Student: The binder, a 92-residue minibinder, covers one face of an acylphosphatase from the PVC group: a glycine-containing loop, the helix that follows it, part of a second helix and the chain's last residue.
Target sequence: MTVRYEGRVQGVGFRFTCVKLAQGFEVTGWVKNEFDGSVTLVAEGEEDQLTGLLQAIRNSLLDRYITNELIRRSSATDEFETFGVRY
Starting binder: SLNFKGLSKEERKAIRAKLKAAIKDDRKDIKGVKKEIKENKAEVRELKKSGKKSKAAKKEIKKLKKYIDFYKENIEMSKKIIKKLKKLLKAQ

Computed backbone of the complex, before any changes:
Amino acid sequence: MTVRYEGRVQGVGFRFTCVKLAQGFEVTGWVKNEFDGSVTLVAEGEEDQLTGLLQAIRNSLLDRYITNELIRRSSATDEFETFGVRY
Amino acid sequence: SLNFKGLSKEERKAIRAKLKAAIKDDRKDIKGVKKEIKENKAEVRELKKSGKKSKAAKKEIKKLKKYIDFYKENIEMSKKIIKKLKKLLKAQ
Repeated sequence: MTVRYEGRVQGVGFRFTCVKLAQGFEVTGWVKNEFDGSVTLVAEGEEDQLTGLLQAIRNSLLDRYITNELIRRSSATDEFETFGVRY
Repeated sequence: SLNFKGLSKEERKAIRAKLKAAIKDDRKDIKGVKKEIKENKAEVRELKKSGKKSKAAKKEIKKLKKYIDFYKENIEMSKKIIKKLKKLLKAQ
């Protein structure tokens, strides 16, 4: 799963909020600030865990900063061991 | 953890540049989050000053206080990550 977040999403603790929220789910992947001001989140896990993470983000303080959320589903690569910030 | 042994000089230089940029980016994020805390605290003060004791005003104050706590946790996590990044930079 790849998600692009648009809005005032950088400089507000977005990435670290995602890392904290991801700890409540069986997911792996990363979250990264993009040069264009967006935030990209990549997550792999079972569908209920992925849906749970997306809902947790929408129900968090991050909702006040997000103007657009673009979700793409993909097959898991099993290449990640944890969920953390990517630079 | 990153392992720098066996890397070329150019590879080490590239990794050092990325670590420095990451630290700068995380410090900028902390600065922004501190500003968000200040603004949320100011809004709590304005709601209390207005004298409004409505259910809606109390709910908003509670929500803002929860956000302030979450922002503080964000700063602490960011500081821990910066410390790890500095350690990696020093080990080069």
What does that surface offer?

Tutor: Positive charge, mostly, with greasy patches between. The target's R8, R15, K20 and R64 are basic; V12, F16, L61, Y65 and Y87 offer nonpolar or aromatic surface; and G11, V12 and G13 expose backbone. Binder helix 1 brings acids: D25 and D26 to R15, D29 to the loop, E36 to R8 and Y65. Helix 2 brings Y67, F70 and Y71 to the L61 region, E73 to K20, and N74 through L85 towards T17, F16 and Y87. Every verdict on binding here is read from computed structures; nobody has measured any of it.

Student: The first candidate carries D25Q/E36Y, both on helix 1. Will the target be bound less tightly?

Tutor: Yes, less tightly, by prediction, so the start remains the template. D25 had a salt bridge to R15 and a hydrogen bond to N33; Q25 keeps only a hydrogen bond to R15. E36 paired with R8 and hydrogen-bonded to Y65; Y36 still packs on V12 and Y65 but loses both polar links. Probably the neutral side chains suit these arginines less well, though the pair can't be separated.

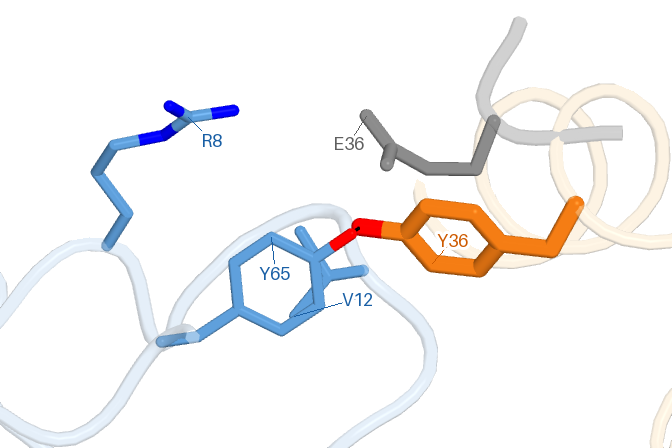
Close-up of E36Y with target residues R8, V12 and Y65; the old side chain is gray, the new one orange and the target's residues blue. Dashes in these pictures mark polar contacts in a single prediction; the text follows the consensus of the predictions, so the two can differ.

Student: Next, D29S/E36K on the same helix. Better or worse than the template?

Tutor: Far worse, in the prediction, and the template stays. D29 had been hydrogen-bonding to the backbone of G11, V12 and G13 and packing on G11 and F16, while E36 held R8 and Y65. For the new residues the model is too uncertain to read any contacts. A plausible reason is charge: K36 puts a positive group where an acid faced R8.

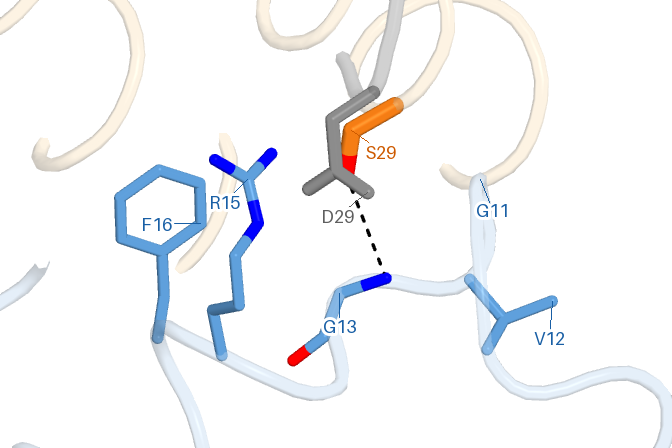
Close-up of D29S with target residues G11, V12, G13, R15 and F16.

Student: Now D25E/N40D. How is the favourability of binding affected?

Tutor: It is predicted to go up, and this candidate becomes the template. E25 keeps the salt bridge to R15 and the hydrogen bond to N33, and now packs on both. D40 turns a hydrogen bond with R64 into a salt bridge. The likely gain is a longer acid at 25 and a full charge at 40, but the two arrive together.

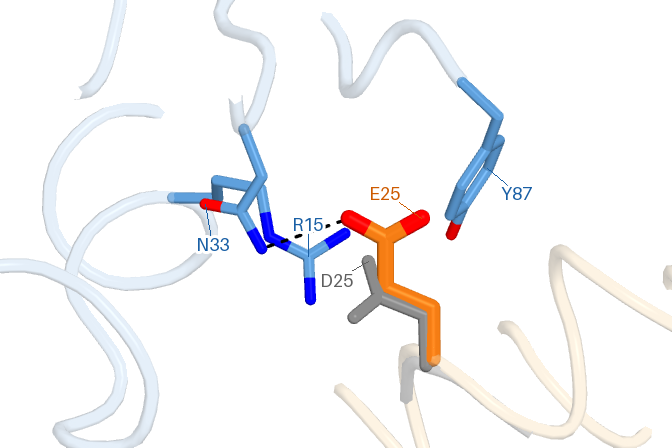
Close-up of D25E with target residues R15, N33 and Y87.

Student: E36D/Y67V changes one residue on each helix. How does it alter recognition of the target?

Tutor: Recognition is expected to worsen greatly, and the template is unchanged. D36 still reaches R8 and Y65 with its polar group but no longer packs on V12 or Y65. V67 keeps L61 and loses Y67's packing on R64. Both new side chains are smaller, which may be why they cover less; which one costs more is unknown.

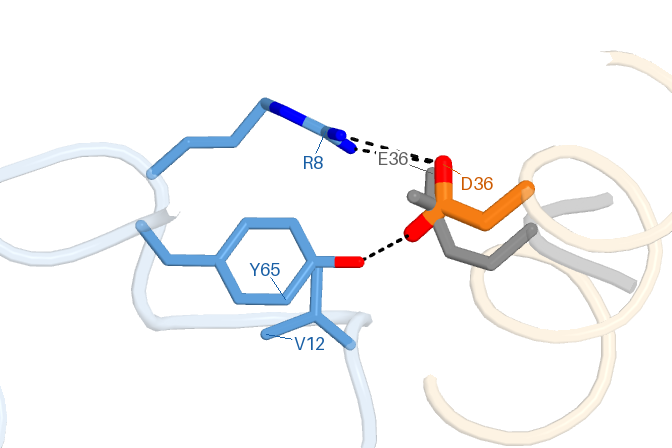
Close-up of E36D with target residues R8, V12 and Y65.

Student: Rank Y67H/K84F, both on helix 2, against the template.

Tutor: The template is predicted to bind more strongly, so it stays. H67 still packs on L61 and swaps its packing on R64 for a hydrogen bond, while the binder's Y71 loses its own hydrogen bond to R64. Position 84 has no steady target contact before or after. Perhaps the smaller, more polar ring fills this spot less well than tyrosine.

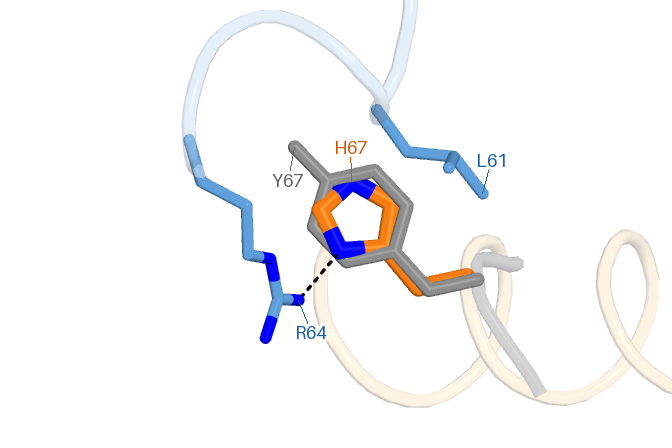
Close-up of Y67H with target residues L61 and R64.

Student: S78A/L85F, further along helix 2: is the target bound less tightly?

Tutor: No, more tightly, according to the prediction, and both mutations enter the template. A78 packs on F16 as S78 did, and F85 packs on Y87 as L85 did. Elsewhere D29 gains a salt bridge to R15 and packing on F16, but loses its hydrogen bond to V12's backbone. Less polarity beside F16 and an aromatic ring beside Y87 both seem fitting, without showing which matters.

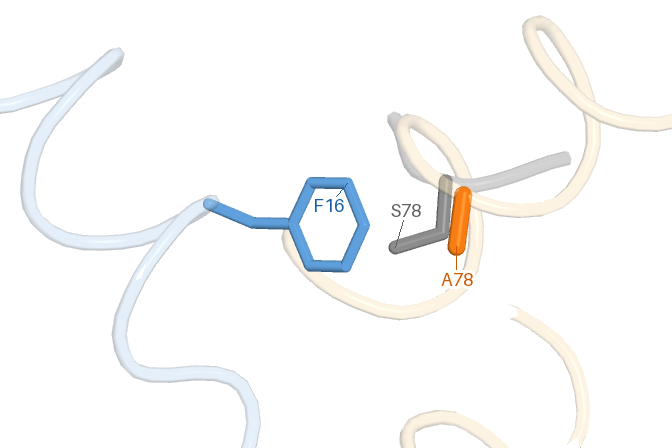
Close-up of S78A with target residue F16.

Student: Would A22I/G32N on helix 1 do better or worse than this template?

Tutor: Far worse, the models suggest, so nothing is carried forward. I22 still packs on Y87, and N32, like G32, only grazes G11. Nearby, D29 loses its hydrogen bond to G13's backbone and E36 its packing on Y65, while N74 gains packing on G13. Those shifts hardly account for so large a drop.

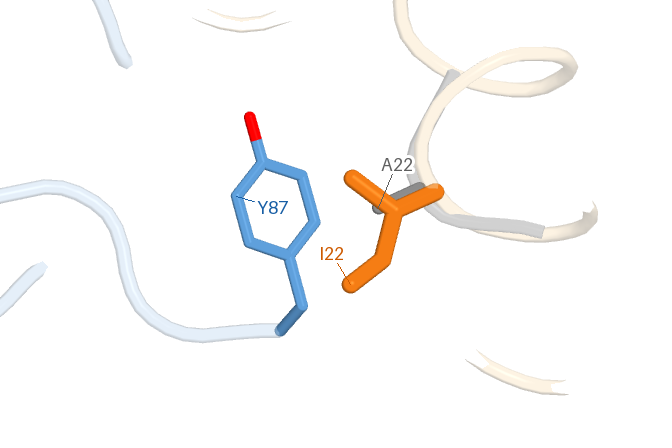
Close-up of A22I with target residue Y87.

Student: And E36F/L64F? How does favourability change?

Tutor: It is predicted to go down sharply; the template holds. F36 packs on V12 and Y65 but gives up the salt bridge to R8 and the hydrogen bond to Y65. The binder's L64 had only a glancing contact with the target's R64, and F64 has none that lasts. D40 also loses its salt bridge to R64. An uncharged ring probably can't replace an acid beside R8, though L64F may contribute.

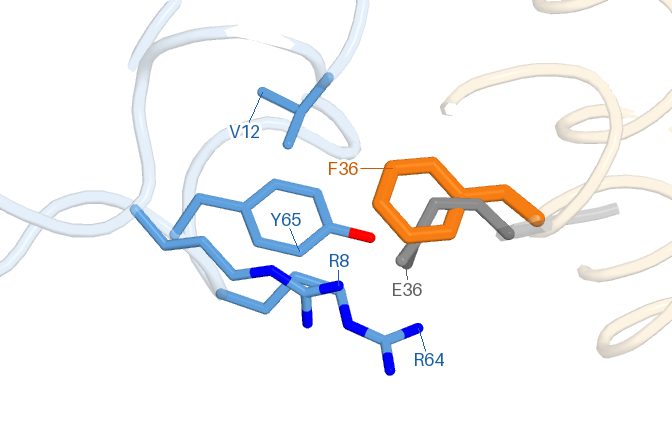
Close-up of E36F with target residues R8, V12, R64 and Y65.

Student: K28V/D40N is also on helix 1. What happens to recognition?

Tutor: It is predicted to be about the same, so the template keeps K28 and D40. N40 holds R64 by a hydrogen bond instead of a salt bridge, and position 28 merely brushes G11 either way. The charge at 40 may therefore add little here, unless K28V offsets its loss.

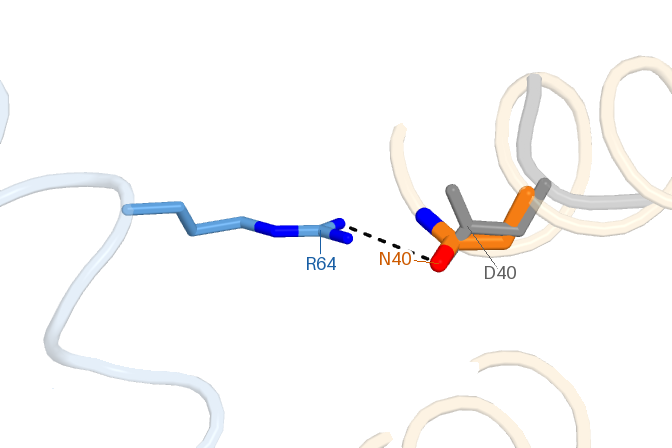
Close-up of D40N with target residue R64.

Student: Rank E36V/A78E, one mutation per helix, against the template.

Tutor: The template is again predicted to be stronger and is kept. V36 retains packing on Y65 but can't pair with R8; the binder's E39 picks up that salt bridge instead. E78 still packs on F16. D29 loses both its salt bridge to R15 and its packing on F16. A charged group beside F16 may be unwelcome, but the loss of E36 is tangled up with it.

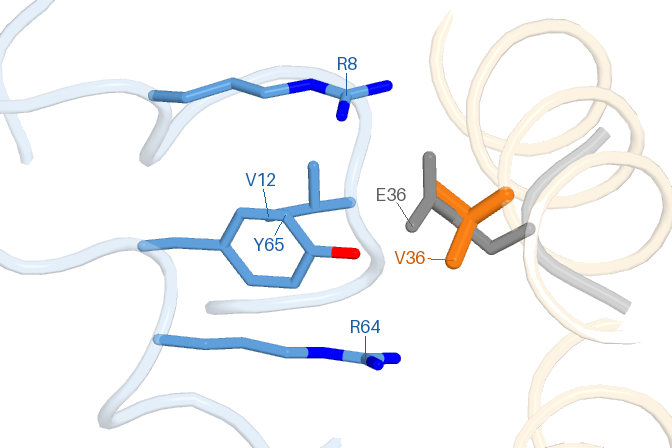
Close-up of E36V with target residues R8, V12, R64 and Y65.

Student: G32A stands alone. Will binding be less tight?

Tutor: Yes, much less tight, by prediction, and G32 stays. A32 now packs on G11, where glycine only skimmed it. Meanwhile D29 loses its hydrogen bonds to the backbone of G11 and G13 and its packing on G11. The likely reason is size: even one methyl group seems to crowd the loop.

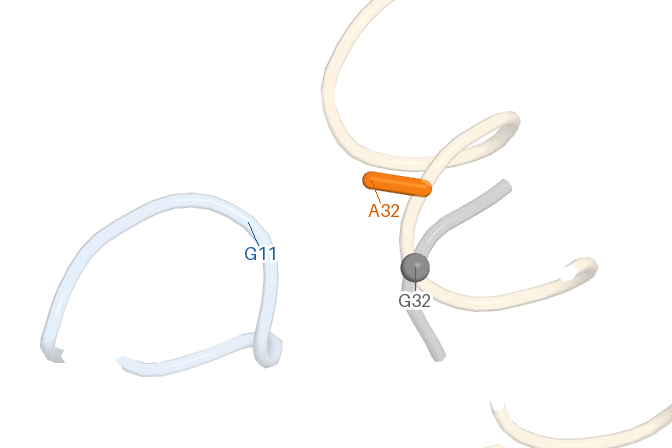
Close-up of G32A with target residue G11.

Student: Another single mutation, A22K. Better or worse?

Tutor: Neither; it is predicted to match the template, which keeps A22. K22 packs on Y87 as alanine did. E25 gains packing on Y87 and I81 loses it, a swap that fits an even result.

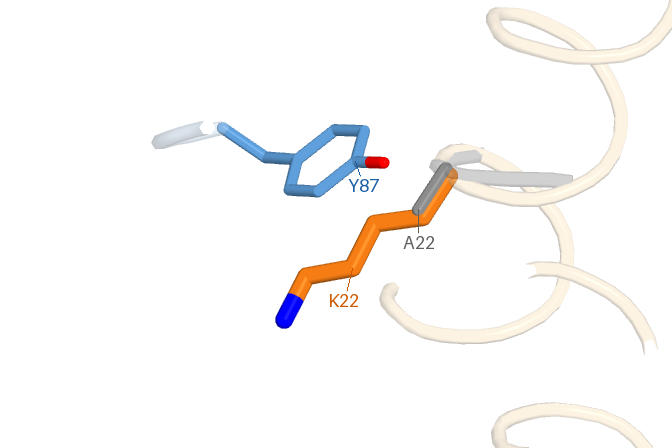
Close-up of A22K with target residue Y87.

Student: D29T/F70I touches both helices. How is favourability affected?

Tutor: It is predicted to be essentially unaffected, and the template doesn't change. T29 hydrogen-bonds to R15 and packs on F16, but gives up the salt bridge and every contact with G11 and G13. I70 packs only on L61, where F70 also covered T17, K20 and L21. The contacts don't explain why so much can go at no predicted cost.

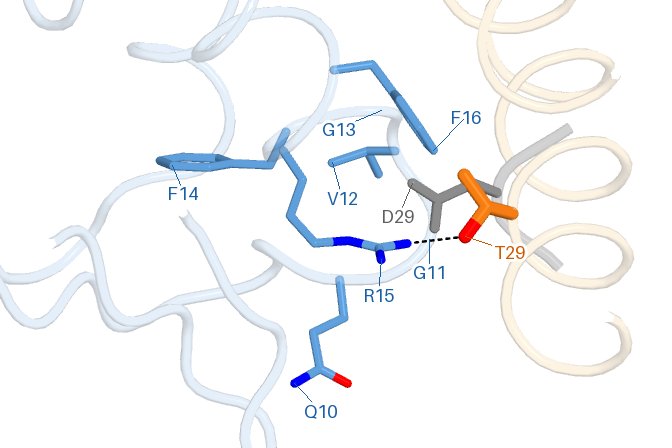
Close-up of D29T with target residues Q10, G11, V12, G13, F14, R15 and F16.

Student: F70M by itself: does recognition change?

Tutor: It is predicted to improve, so M70 joins the template. M70 still packs on T17, K20 and L61, dropping only L21, and N74 gains packing on G13. Methionine is nonpolar and large enough to keep most of the phenylalanine's contacts, but that doesn't fully explain a gain.

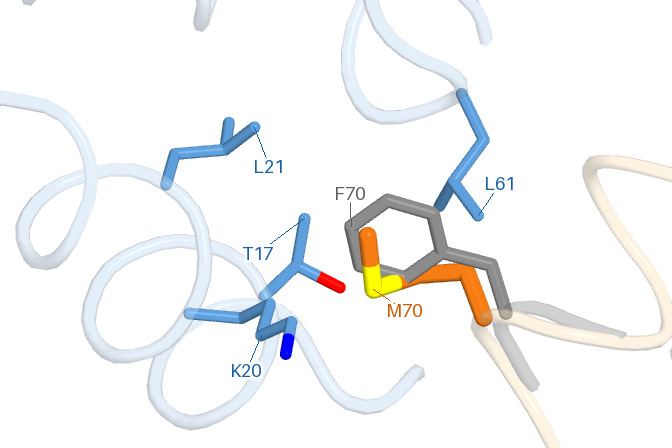
Close-up of F70M with target residues T17, K20, L21 and L61.

Student: Rank Y67K/M70Q against this new template.

Tutor: The template is expected to bind more strongly, and it stays. K67 loses Y67's packing on L61 and R64 and sits close to R64 with the same charge. Q70 keeps L61 but not T17 or K20. Repulsion at 67 is a reasonable suspect, with the polar Q70 a possible accomplice.

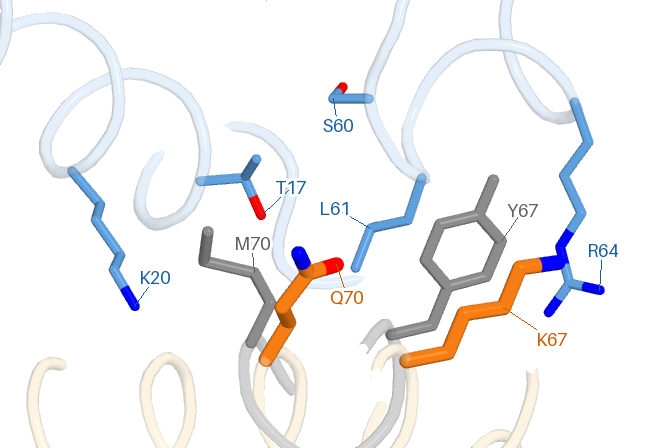
Close-up of Y67K/M70Q with target residues T17, K20, S60, L61 and R64.

Student: And E73Q/N74V, neighbours on helix 2: less tight?

Tutor: No, about equally tight, by prediction, so neither is adopted. Q73 trades a salt bridge with K20 for a hydrogen bond. V74 loses N74's hydrogen bonds to T17 and to the backbone of G13 and T17, but packs on F16 and T17. New packing by D29 on G13 and M77 on K20 may help balance the books.

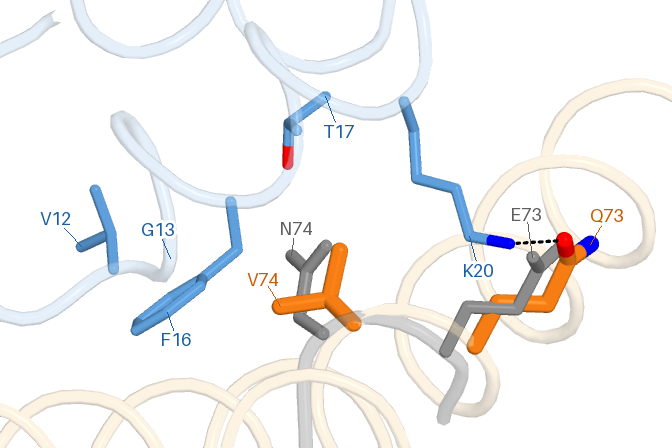
Close-up of N74V/E73Q with target residues V12, G13, F16, T17 and K20.

Student: So which design is the overall best?

Tutor: The current template: the start plus D25E, N40D, F70M, S78A and L85F. It is predicted to bind far more strongly than the start.
Best design: SLNFKGLSKEERKAIRAKLKAAIKEDRKDIKGVKKEIKEDKAEVRELKKSGKKSKAAKKEIKKLKKYIDMYKENIEMAKKIIKKFKKLLKAQ

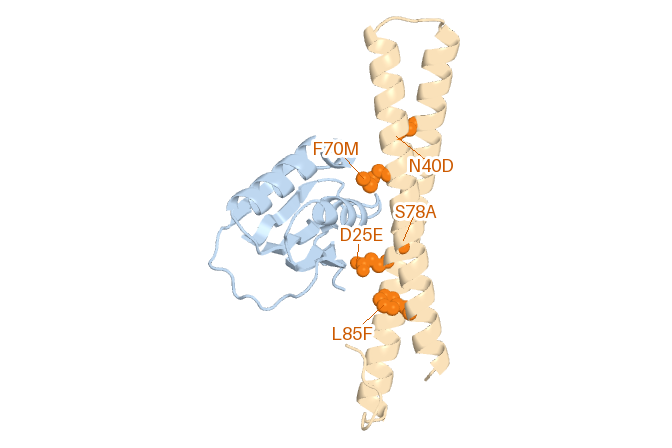
The whole final complex, with the target pale blue, the binder pale orange and the side chains that differ from the start as orange spheres.

Student: What does this target want from a binder, then?

Tutor: The predictions favor acids on helix 1 facing the target's arginines. Glutamate at 36 looks most important: Y, K, D, F and V all appear in weaker candidates, though always with a second mutation. Glutamate suits 25, facing R15 and N33, while at 40 either aspartate or asparagine seems to serve R64. Position 29 is less settled, since serine appears in a much weaker pair and threonine in a neutral one. Keep glycine at 32; alanine alone there is predicted to be very costly.

On helix 2, keep the tyrosine at 67 over L61 and R64, since V, H and K all come in weaker pairs. Position 70 wants a nonpolar side chain, with methionine the clearest choice because it was tested alone. A small alanine at 78 against F16 and phenylalanine at 85 against Y87 are favored as a pair. Positions 22, 73 and 74 look more forgiving: lysine at 22 changes little, as does Q73 with V74. Above all, avoid bulk at 32, positive charge near R8 or R64, and trading E36 for a purely greasy contact.